# Fitting an antibody to a helical DUF2805 surface

A helical surface that mixes aromatic rings with charged side chains poses a chemical problem. A binder must cover the greasy patches while compensating any polar group it strips of water. Here an antibody Fv faces such a site on a DUF2805 domain-containing protein from unclassified Pelagibacteraceae.

Target sequence: MLDVYNLMKYLTPYELDHLKHLAHNDHIPYEEINNHYKIDESDLKNLMRFLLNDQDYLNWKKIYKKNKSNMKSR

Starting antibody: VH: EVQLVESGGGLVKPGGSLRLSCAASGFTFSDYAMNWVRQAPGKGLEWVGRIQNKPRGYPTDYAAPVKGRFTISRDDSKNTLYLQMNSLKSEDTAVYYCTTLVFDESSTVWLGYWGQGTLVTVSS VL: QSVLTQPPSVSGAPGQRVTISCTGSSSNNISNKDVYWYQQLPGTAPKLIIYGNSNRRSGVPDRFSASKSGPSASLAITGLQAEDEADYYCQSYKFSSGLSLVFGTGTKVTVL

Predicted starting complex, target first:
């Protein structure tokens, strides 16, 4: 919890809200999130686990993994 | 107790310059982004700009009407936010507020705080 | 210009219910963005009363409530009292090349 609270302070509440919006969008790649917020992949996963309910987190993680795989294949 | 206190307002001629200060206390100032918001007499609230916290490296963003004329800075060792206003215009006449959202770890909510404001009058 | 549209004024007698709408534009749709509400009593700084679309700040009476439905947010005051006479602002954000805050045009609440 301490690491997540430090990440929440690192971001503003508006950026946290924007991240939640991006998490619900099927086509937002990690690179775009990193360009906006400069957070690493581990931090992003920890934030999403904290911010999203269990079902939304699982759905986000599945879509995120798919999007990351598509980027690597190019 | 969180407090924000603006100072440095006054009367200035068009084309002039003025520097506002916002003294902060009661929270770890370096952890939080800070905003300037202004309100022209009898008008609504208008965002002026923001400076990010120390971990973010202090990036700034500005509203279009002030971009290039106003500069936001901070000195975390003095718990003080600044607004440098150059090339002032009559439409810059307003009460200027500093404001922030502070994260309360015990309740896990963001708490909003505003200063009392400082009046800037740009008289032609 | 990025603003949220509010009615200029609403009024009610003591004990009545008033509502204040807050609507974004096609270029600043608030459907998927948190909305905040501020109360500004005459001659004072704004005070946050609602955060995260519907959450009352500690110490705010439960006669204040807020909701969001699609592109429109709403603040309701039930049991209207003389001390509720103030200006009310909604606030959200816009994300483009950077993140900027966007305030509503403001609503004057008058208690008759």
């Amino acid at each position: 919890m301490l690491d997540v609270y430090n990440l929440m302070k690192y971001l503003t509440p508006y950026e946290l809200d924007h991240l939640k919006h991006l998490a619900h969008n099927d086509h937002i790649p990690y690179e775009e999130i990193n360009n906006h917020y400069k957070i690493d992949e581990s931090d992003l996963k920890n934030l999403m686990r904290f911010l999203l309910n269990d079902q939304d987190y699982l759905n986000w993680k599945k879509i995120y993994k798919k999007n990351k795989s598509n980027m690597k294949s190019r | 107790e969180v407090q924000l206190v603006e100072s440095g307002g006054g009367l200035v001629k068009p084309g002039g310059s003025l520097r506002l200060s916002c003294a902060a206390s009661g929270f770890t100032f370096s952890d939080y982004a800070m905003n300037w918001v202004r309100q022209a007499p009898g008008k609504g609230l208008e965002w002026v700009g923001r400076i990010q916290n120390k971990p973010r490296g202090y990036p700034t963003d500005y509203a279009a009407p002030v971009k290039g004329r106003f500069t936001i800075s901070r000195d975390d060792s003095k718990n003080t936010l600044y607004l440098q206003m150059n090339s002032l215009k009559s439409e810059d006449t307003a009460v200027y507020y500093c404001t922030t959202l502070v994260f309360d770890e015990s309740s896990t909510v963001w708490l909003g705080y505003w200063g009392q404001g400082t009046l800037v009058t740009v008289s032609s | 210009q990025s603003v949220l549209t509010q009615p200029p004024s609403v009024s009610g007698a003591p004990g009545q219910r008033v509502t204040i709408s807050c609507t974004g534009s096609s270029s600043n749709n608030i459907s998927n963005k948190d909305v905040y509400w501020y109360q500004q009593l005459p001659g004072t700084a704004p005070k946050l009363i609602i955060y995260g679309n519907s959450n009352r700040r500690s110490g705010v009476p439960d006669r204040f409530s807020a909701s969001k439905s699609g592109p429109s947010a709403s603040l309701a005051i039930t049991g209207l009292q003389a001390e509720d006479e103030a200006d009310y602002y909604c606030q959200s954000y816009k994300f483009s090349s950077g993140l900027s805050l966007v305030f509503g045009t403001g609503t004057k609440v008058t208690v008759l």

All structures and changes in binding are computed, with none measured. Each mutant is compared with the baseline, the best design so far. Numbering runs sequentially along each chain, without a standard antibody scheme. Antibody residues are labelled heavy or light, and all others belong to the target.

## 1. Light Y93R

Light Y93R makes predicted binding weaker. In CDR-L3, the tyrosine packs against target Tyr14, Asp17 and His18, hydrogen bonding to Asp17 and the His18 backbone. Arginine keeps these neighbours and forms a salt bridge with Asp17, but drops the backbone bond. The charge pair apparently cannot replace a well-placed phenol, so tyrosine stays.

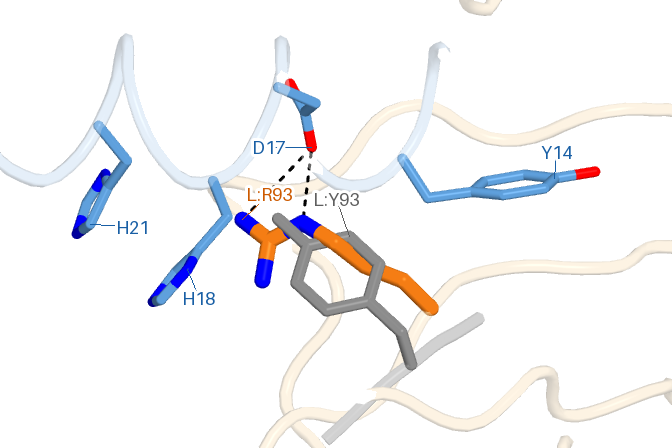
Light Y93R beside target Tyr14, Asp17, His18 and His21, with the old side chain gray, the new one orange and the target blue. Each close-up shows one of several predicted models, with close polar atoms joined by dashes; a bond that most other predictions lack is treated as absent in the text.

## 2. Light L99V

Scoring light L99V suggests unchanged binding to the target. The shorter valine still rests on Tyr14 and Glu15, so this CDR-L3 position seems not to need leucine's full length. Light Asn32 also gains a hydrogen bond to His21, without net benefit. The baseline keeps leucine.

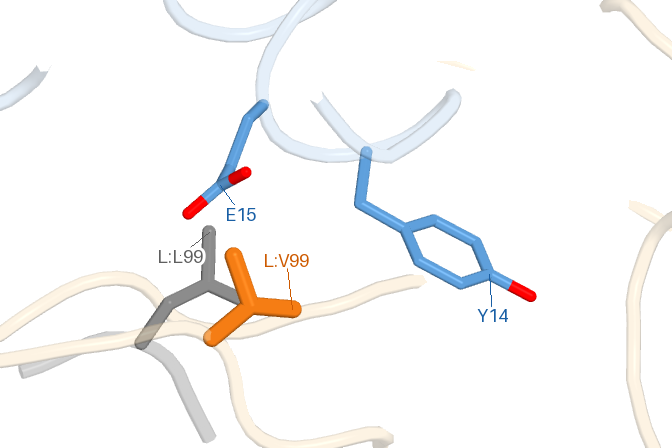
Light L99V with target Tyr14 and Glu15.

## 3. Light D34E

With light D34E, modelled binding holds steady versus the baseline. Both acids at this CDR-L1 position touch target Asp17 and hydrogen bond to it through their own backbone. The extra methylene preserves that bond but leaves two negative charges close together. The substitution is not kept.

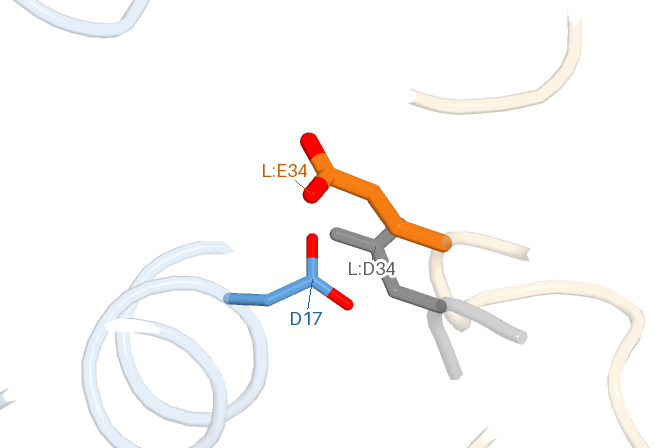
Light D34E with target Asp17.

## 4. Heavy R56L

Per the model, heavy R56L probably impairs recognition of the target. The CDR-H2 arginine lies against Tyr10 and hydrogen bonds to its backbone, whereas leucine only grazes Tyr10, Leu11 and Tyr37. Heavy Asn53 shifts its backbone bond from Lys9 to Tyr10. Arginine's reach and polar tip seem to matter, and it remains.

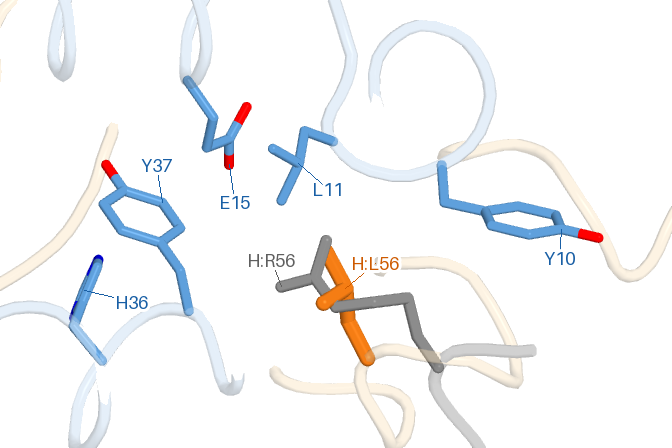
Heavy R56L among target Tyr10, Leu11, Glu15, His36 and Tyr37.

## 5. Light D34P

Predicted affinity following light D34P turns out much lower, and the mutant is dropped. Aspartate and glutamate both make a backbone hydrogen bond to Asp17. Proline lacks an amide hydrogen and restricts loop shape, either of which could disrupt that arrangement. No reliable bound structure emerges, so the explanation is tentative.

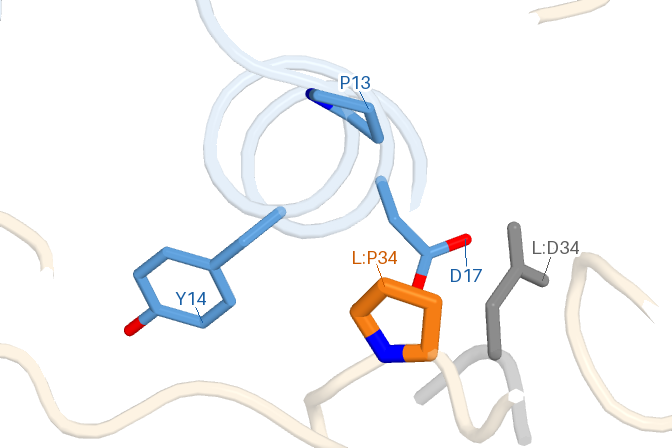
Light D34P near target Pro13, Tyr14 and Asp17.

## 6. Heavy E105Y

Heavy E105Y makes no difference to expected binding. The CDR-H3 glutamate touches Tyr5 and forms a salt bridge with Lys9. Tyrosine packs against both and hydrogen bonds to the lysine, apparently an even trade for the charge pair. Glutamate stays in the baseline.

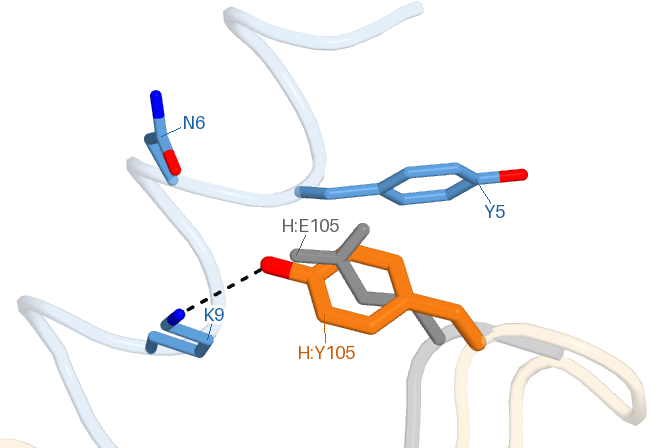
Heavy E105Y with target Tyr5, Asn6 and Lys9.

## 7. Heavy Y32K

Scoring heavy Y32K suggests binding much like the baseline's. In CDR-H1, ring packing against target Lys9 gives way to a hydrogen bond with that residue's backbone. Nearby, heavy Asn53 switches to the Tyr10 backbone and heavy Phe103 leaves Lys9. The ring appears replaceable, but lysine offers no advantage and is not adopted.

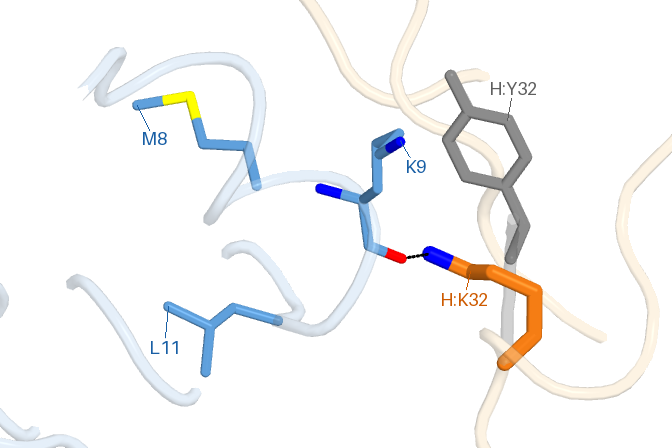
Heavy Y32K near target Met8, Lys9 and Leu11.

## 8. Light F95S

With light F95S, predicted binding improves over the baseline. The CDR-L3 phenylalanine contacts His18 and His36, while serine merely brushes His18. However, light Leu99 now reaches His18, and heavy Thr108 reaches Phe50. Removing the bulky ring may let the antibody settle more comfortably. This mutant becomes the baseline.

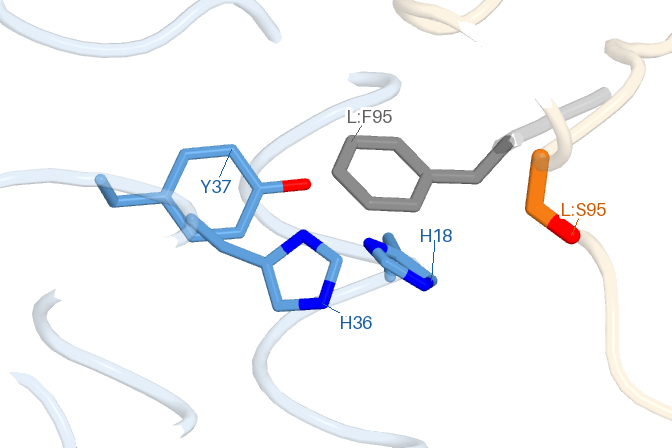
Light F95S with target His18, His36 and Tyr37.

## 9. Heavy F103Q

Per the model, heavy F103Q probably weakens recognition. The CDR-H3 ring spans Tyr5, Met8 and Lys9, but glutamine holds only Met8. The loss spreads: heavy Tyr32 leaves Lys9, heavy Glu105 loses its salt bridge and heavy Trp110 leaves Met8. Phenylalanine seems to organize its neighbours as well as cover a hydrophobic patch, and it is retained.

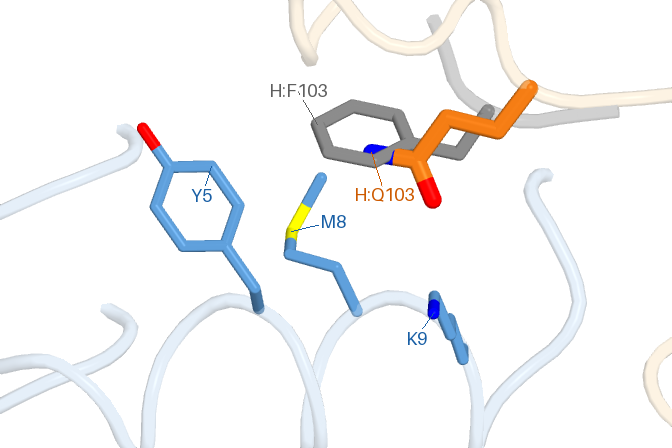
Heavy F103Q with target Tyr5, Met8 and Lys9.

## 10. Heavy Y32P

Computed affinity following heavy Y32P turns out higher. Unlike tyrosine, which leans on Lys9, proline makes no stable target contact. Heavy Glu105 gains packing against Lys9, while heavy Arg56 loses its bond to the Tyr10 backbone. These changes do not clearly explain the gain, though proline might favor a useful CDR-H1 shape. It joins light Ser95 in the new baseline.

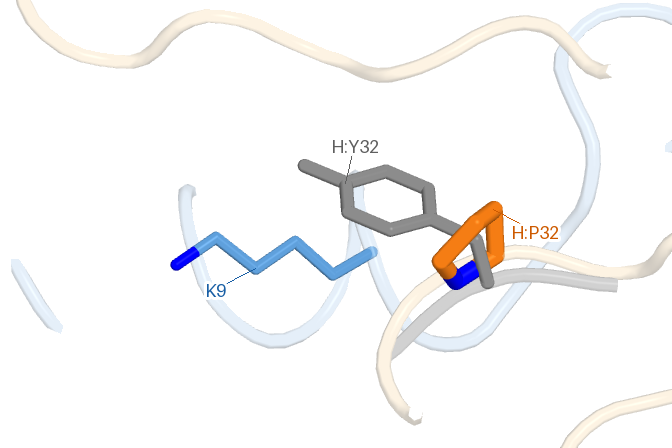
Heavy Y32P near target Lys9.

## 11. Heavy F103Q

On the updated baseline, heavy F103Q makes predicted binding far weaker. The ring now sits against Tyr5, Met8 and Phe50, a largely nonpolar cluster that would poorly satisfy glutamine's amide. The mutant cannot be placed on the target with confidence, so its contacts are unknown. Phenylalanine stays.

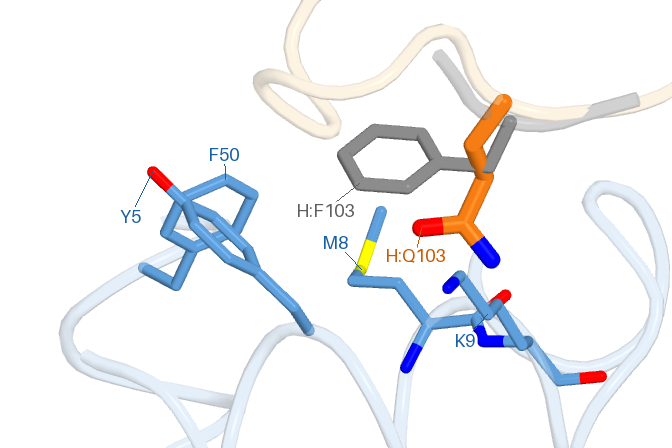
Heavy F103Q, laid onto the baseline's pose, with target Tyr5, Met8, Lys9 and Phe50.

## 12. Light L99I

Scoring light L99I suggests essentially unaltered binding. Leucine touches Tyr14, Glu15 and His18, while isoleucine keeps only His18. Elsewhere, light Ser95 packs against His18 and heavy Arg56 regains its backbone bond, which may offset the loss. As with valine, a different aliphatic shape is tolerated, but the baseline is unchanged.

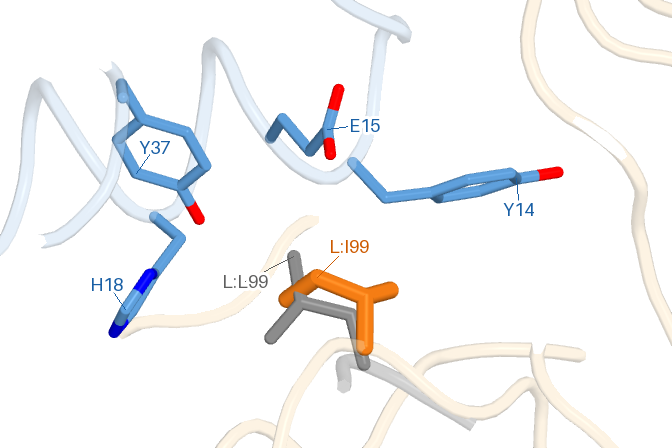
Light L99I among target Tyr14, Glu15, His18 and Tyr37.

## 13. Light Y93R

With light Y93R on the present baseline, modelled binding deteriorates. Arginine again pairs with Asp17 and forfeits the bond to the His18 backbone. Light Leu99 also loses Tyr14, and a new salt bridge from light Asp34 to Lys20 does not rescue the mutant. Tyrosine is kept, its geometry apparently worth more than added charge pairs.

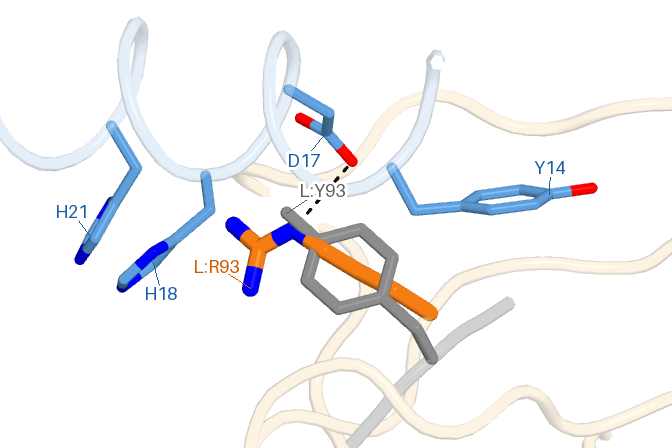
Light Y93R with target Tyr14, Asp17, His18 and His21.

## 14. Heavy R56Y

Per the model, heavy R56Y probably impairs recognition severely. In this baseline, arginine packs against Tyr10 and forms a salt bridge with Glu15. Tyrosine does neither and touches Leu11 instead, while heavy Asn53 again shifts from Lys9 to Tyr10. Together with the leucine mutant, this suggests a need for a long, flexible, positive side chain. Arginine stays.

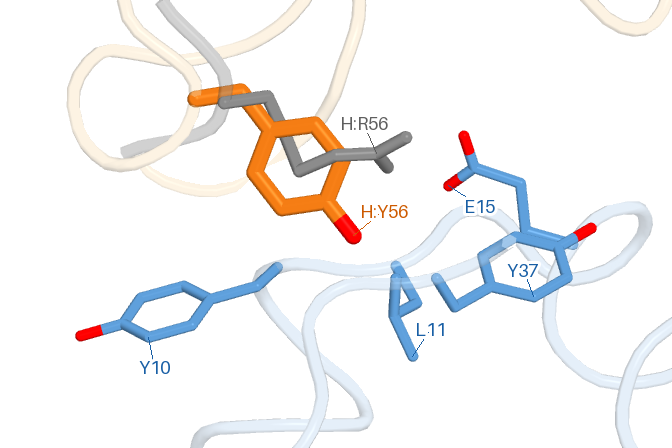
Heavy R56Y among target Tyr10, Leu11, Glu15 and Tyr37.

## 15. Heavy P55A

Predicted affinity following heavy P55A turns out unchanged. Alanine touches Tyr10 as proline does, so a small nonpolar group seems sufficient at this CDR-H2 position, even without proline's rigidity. The substitution is not carried forward.

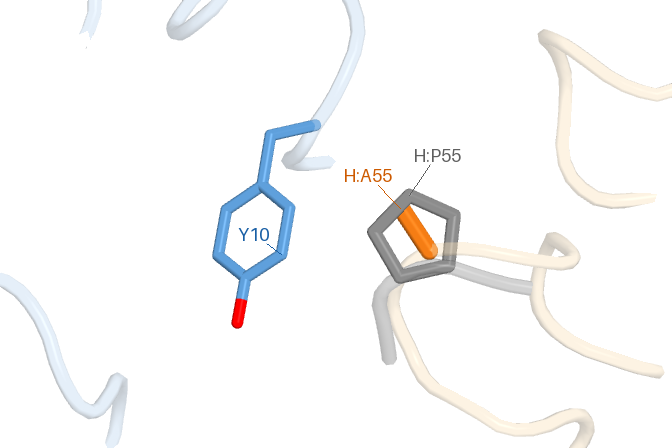
Heavy P55A with target Tyr10.

## 16. Light Y93S

Light Y93S makes expected binding much weaker. Serine retains a hydroxyl but makes no lasting contact with Tyr14, Asp17 or His18, and light Leu99 loses Tyr14 and His18 too. Arginine preserves the packing at this position and suffers less, suggesting that both bulk and hydrogen bond placement count. The baseline keeps tyrosine.

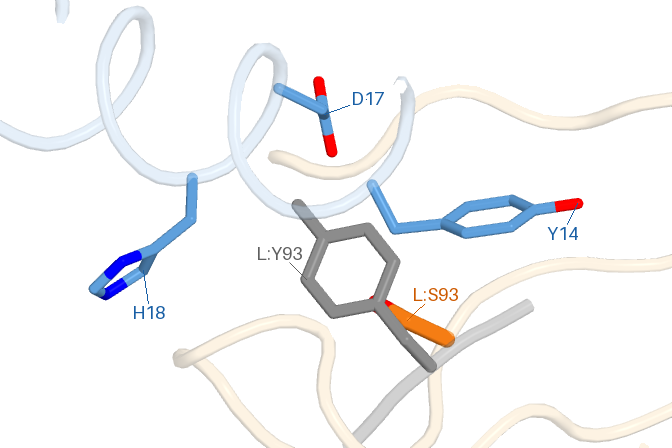
Light Y93S with target Tyr14, Asp17 and His18.

## 17. Heavy D31E

Scoring heavy D31E suggests no real change in binding. Either acid at this CDR-H1 position forms a salt bridge with Lys9, and glutamate's added packing brings no evident benefit. A flexible lysine can presumably accommodate both lengths. Aspartate remains.

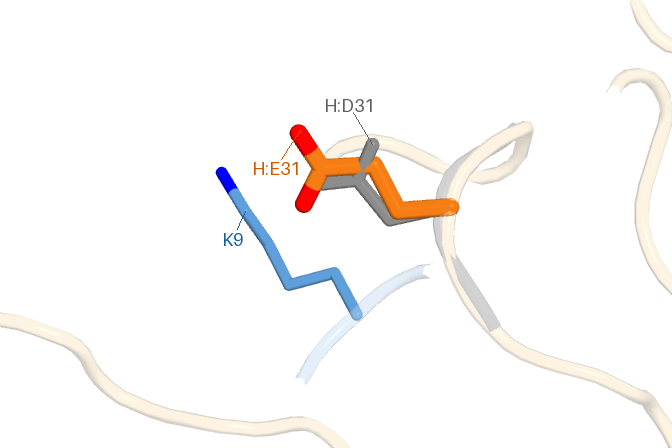
Heavy D31E with target Lys9.

## The resulting antibody

The best design carries light F95S + heavy Y32P. Its interface is modelled with confidence, and it is predicted to bind far better than the starting antibody.

Final sequence: VH: EVQLVESGGGLVKPGGSLRLSCAASGFTFSDPAMNWVRQAPGKGLEWVGRIQNKPRGYPTDYAAPVKGRFTISRDDSKNTLYLQMNSLKSEDTAVYYCTTLVFDESSTVWLGYWGQGTLVTVSS VL: QSVLTQPPSVSGAPGQRVTISCTGSSSNNISNKDVYWYQQLPGTAPKLIIYGNSNRRSGVPDRFSASKSGPSASLAITGLQAEDEADYYCQSYKSSSGLSLVFGTGTKVTVL

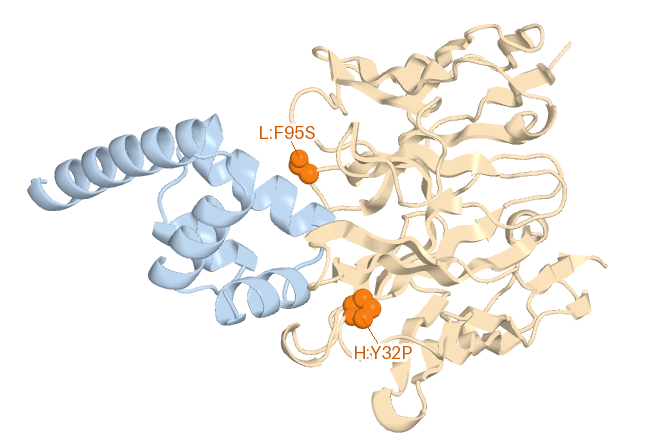
The final complex, with the target pale blue, the antibody pale orange and the side chains that differ from the start as orange spheres.

## What this target wants from a binder

The predictions favor keeping light Tyr93 to cover target Tyr14, Asp17 and His18 while hydrogen bonding to the latter two. They favor a hydrophobic ring at heavy 103 against Tyr5, Met8 and Phe50, and arginine at heavy 56 to reach Tyr10 and Glu15. At light 34, either acid preserves the backbone bond to Asp17.

Target Lys9 accepts either acid at heavy 31, and glutamate or tyrosine at heavy 105. Light 99 tolerates several aliphatic shapes, and heavy 55 can be proline or alanine. Heavy Leu101 and Trp110 cover Pro13, and light Tyr36, Gln91 and Leu101 surround Tyr14, though these antibody positions remain untested.

More direct contact is not always preferred: serine at light 95 and proline at heavy 32 both improve predicted binding while touching the target less. The changes to avoid, according to the model, are proline at light 34, glutamine at heavy 103, leucine or tyrosine at heavy 56, and serine or arginine at light 93, even though that arginine offers a salt bridge.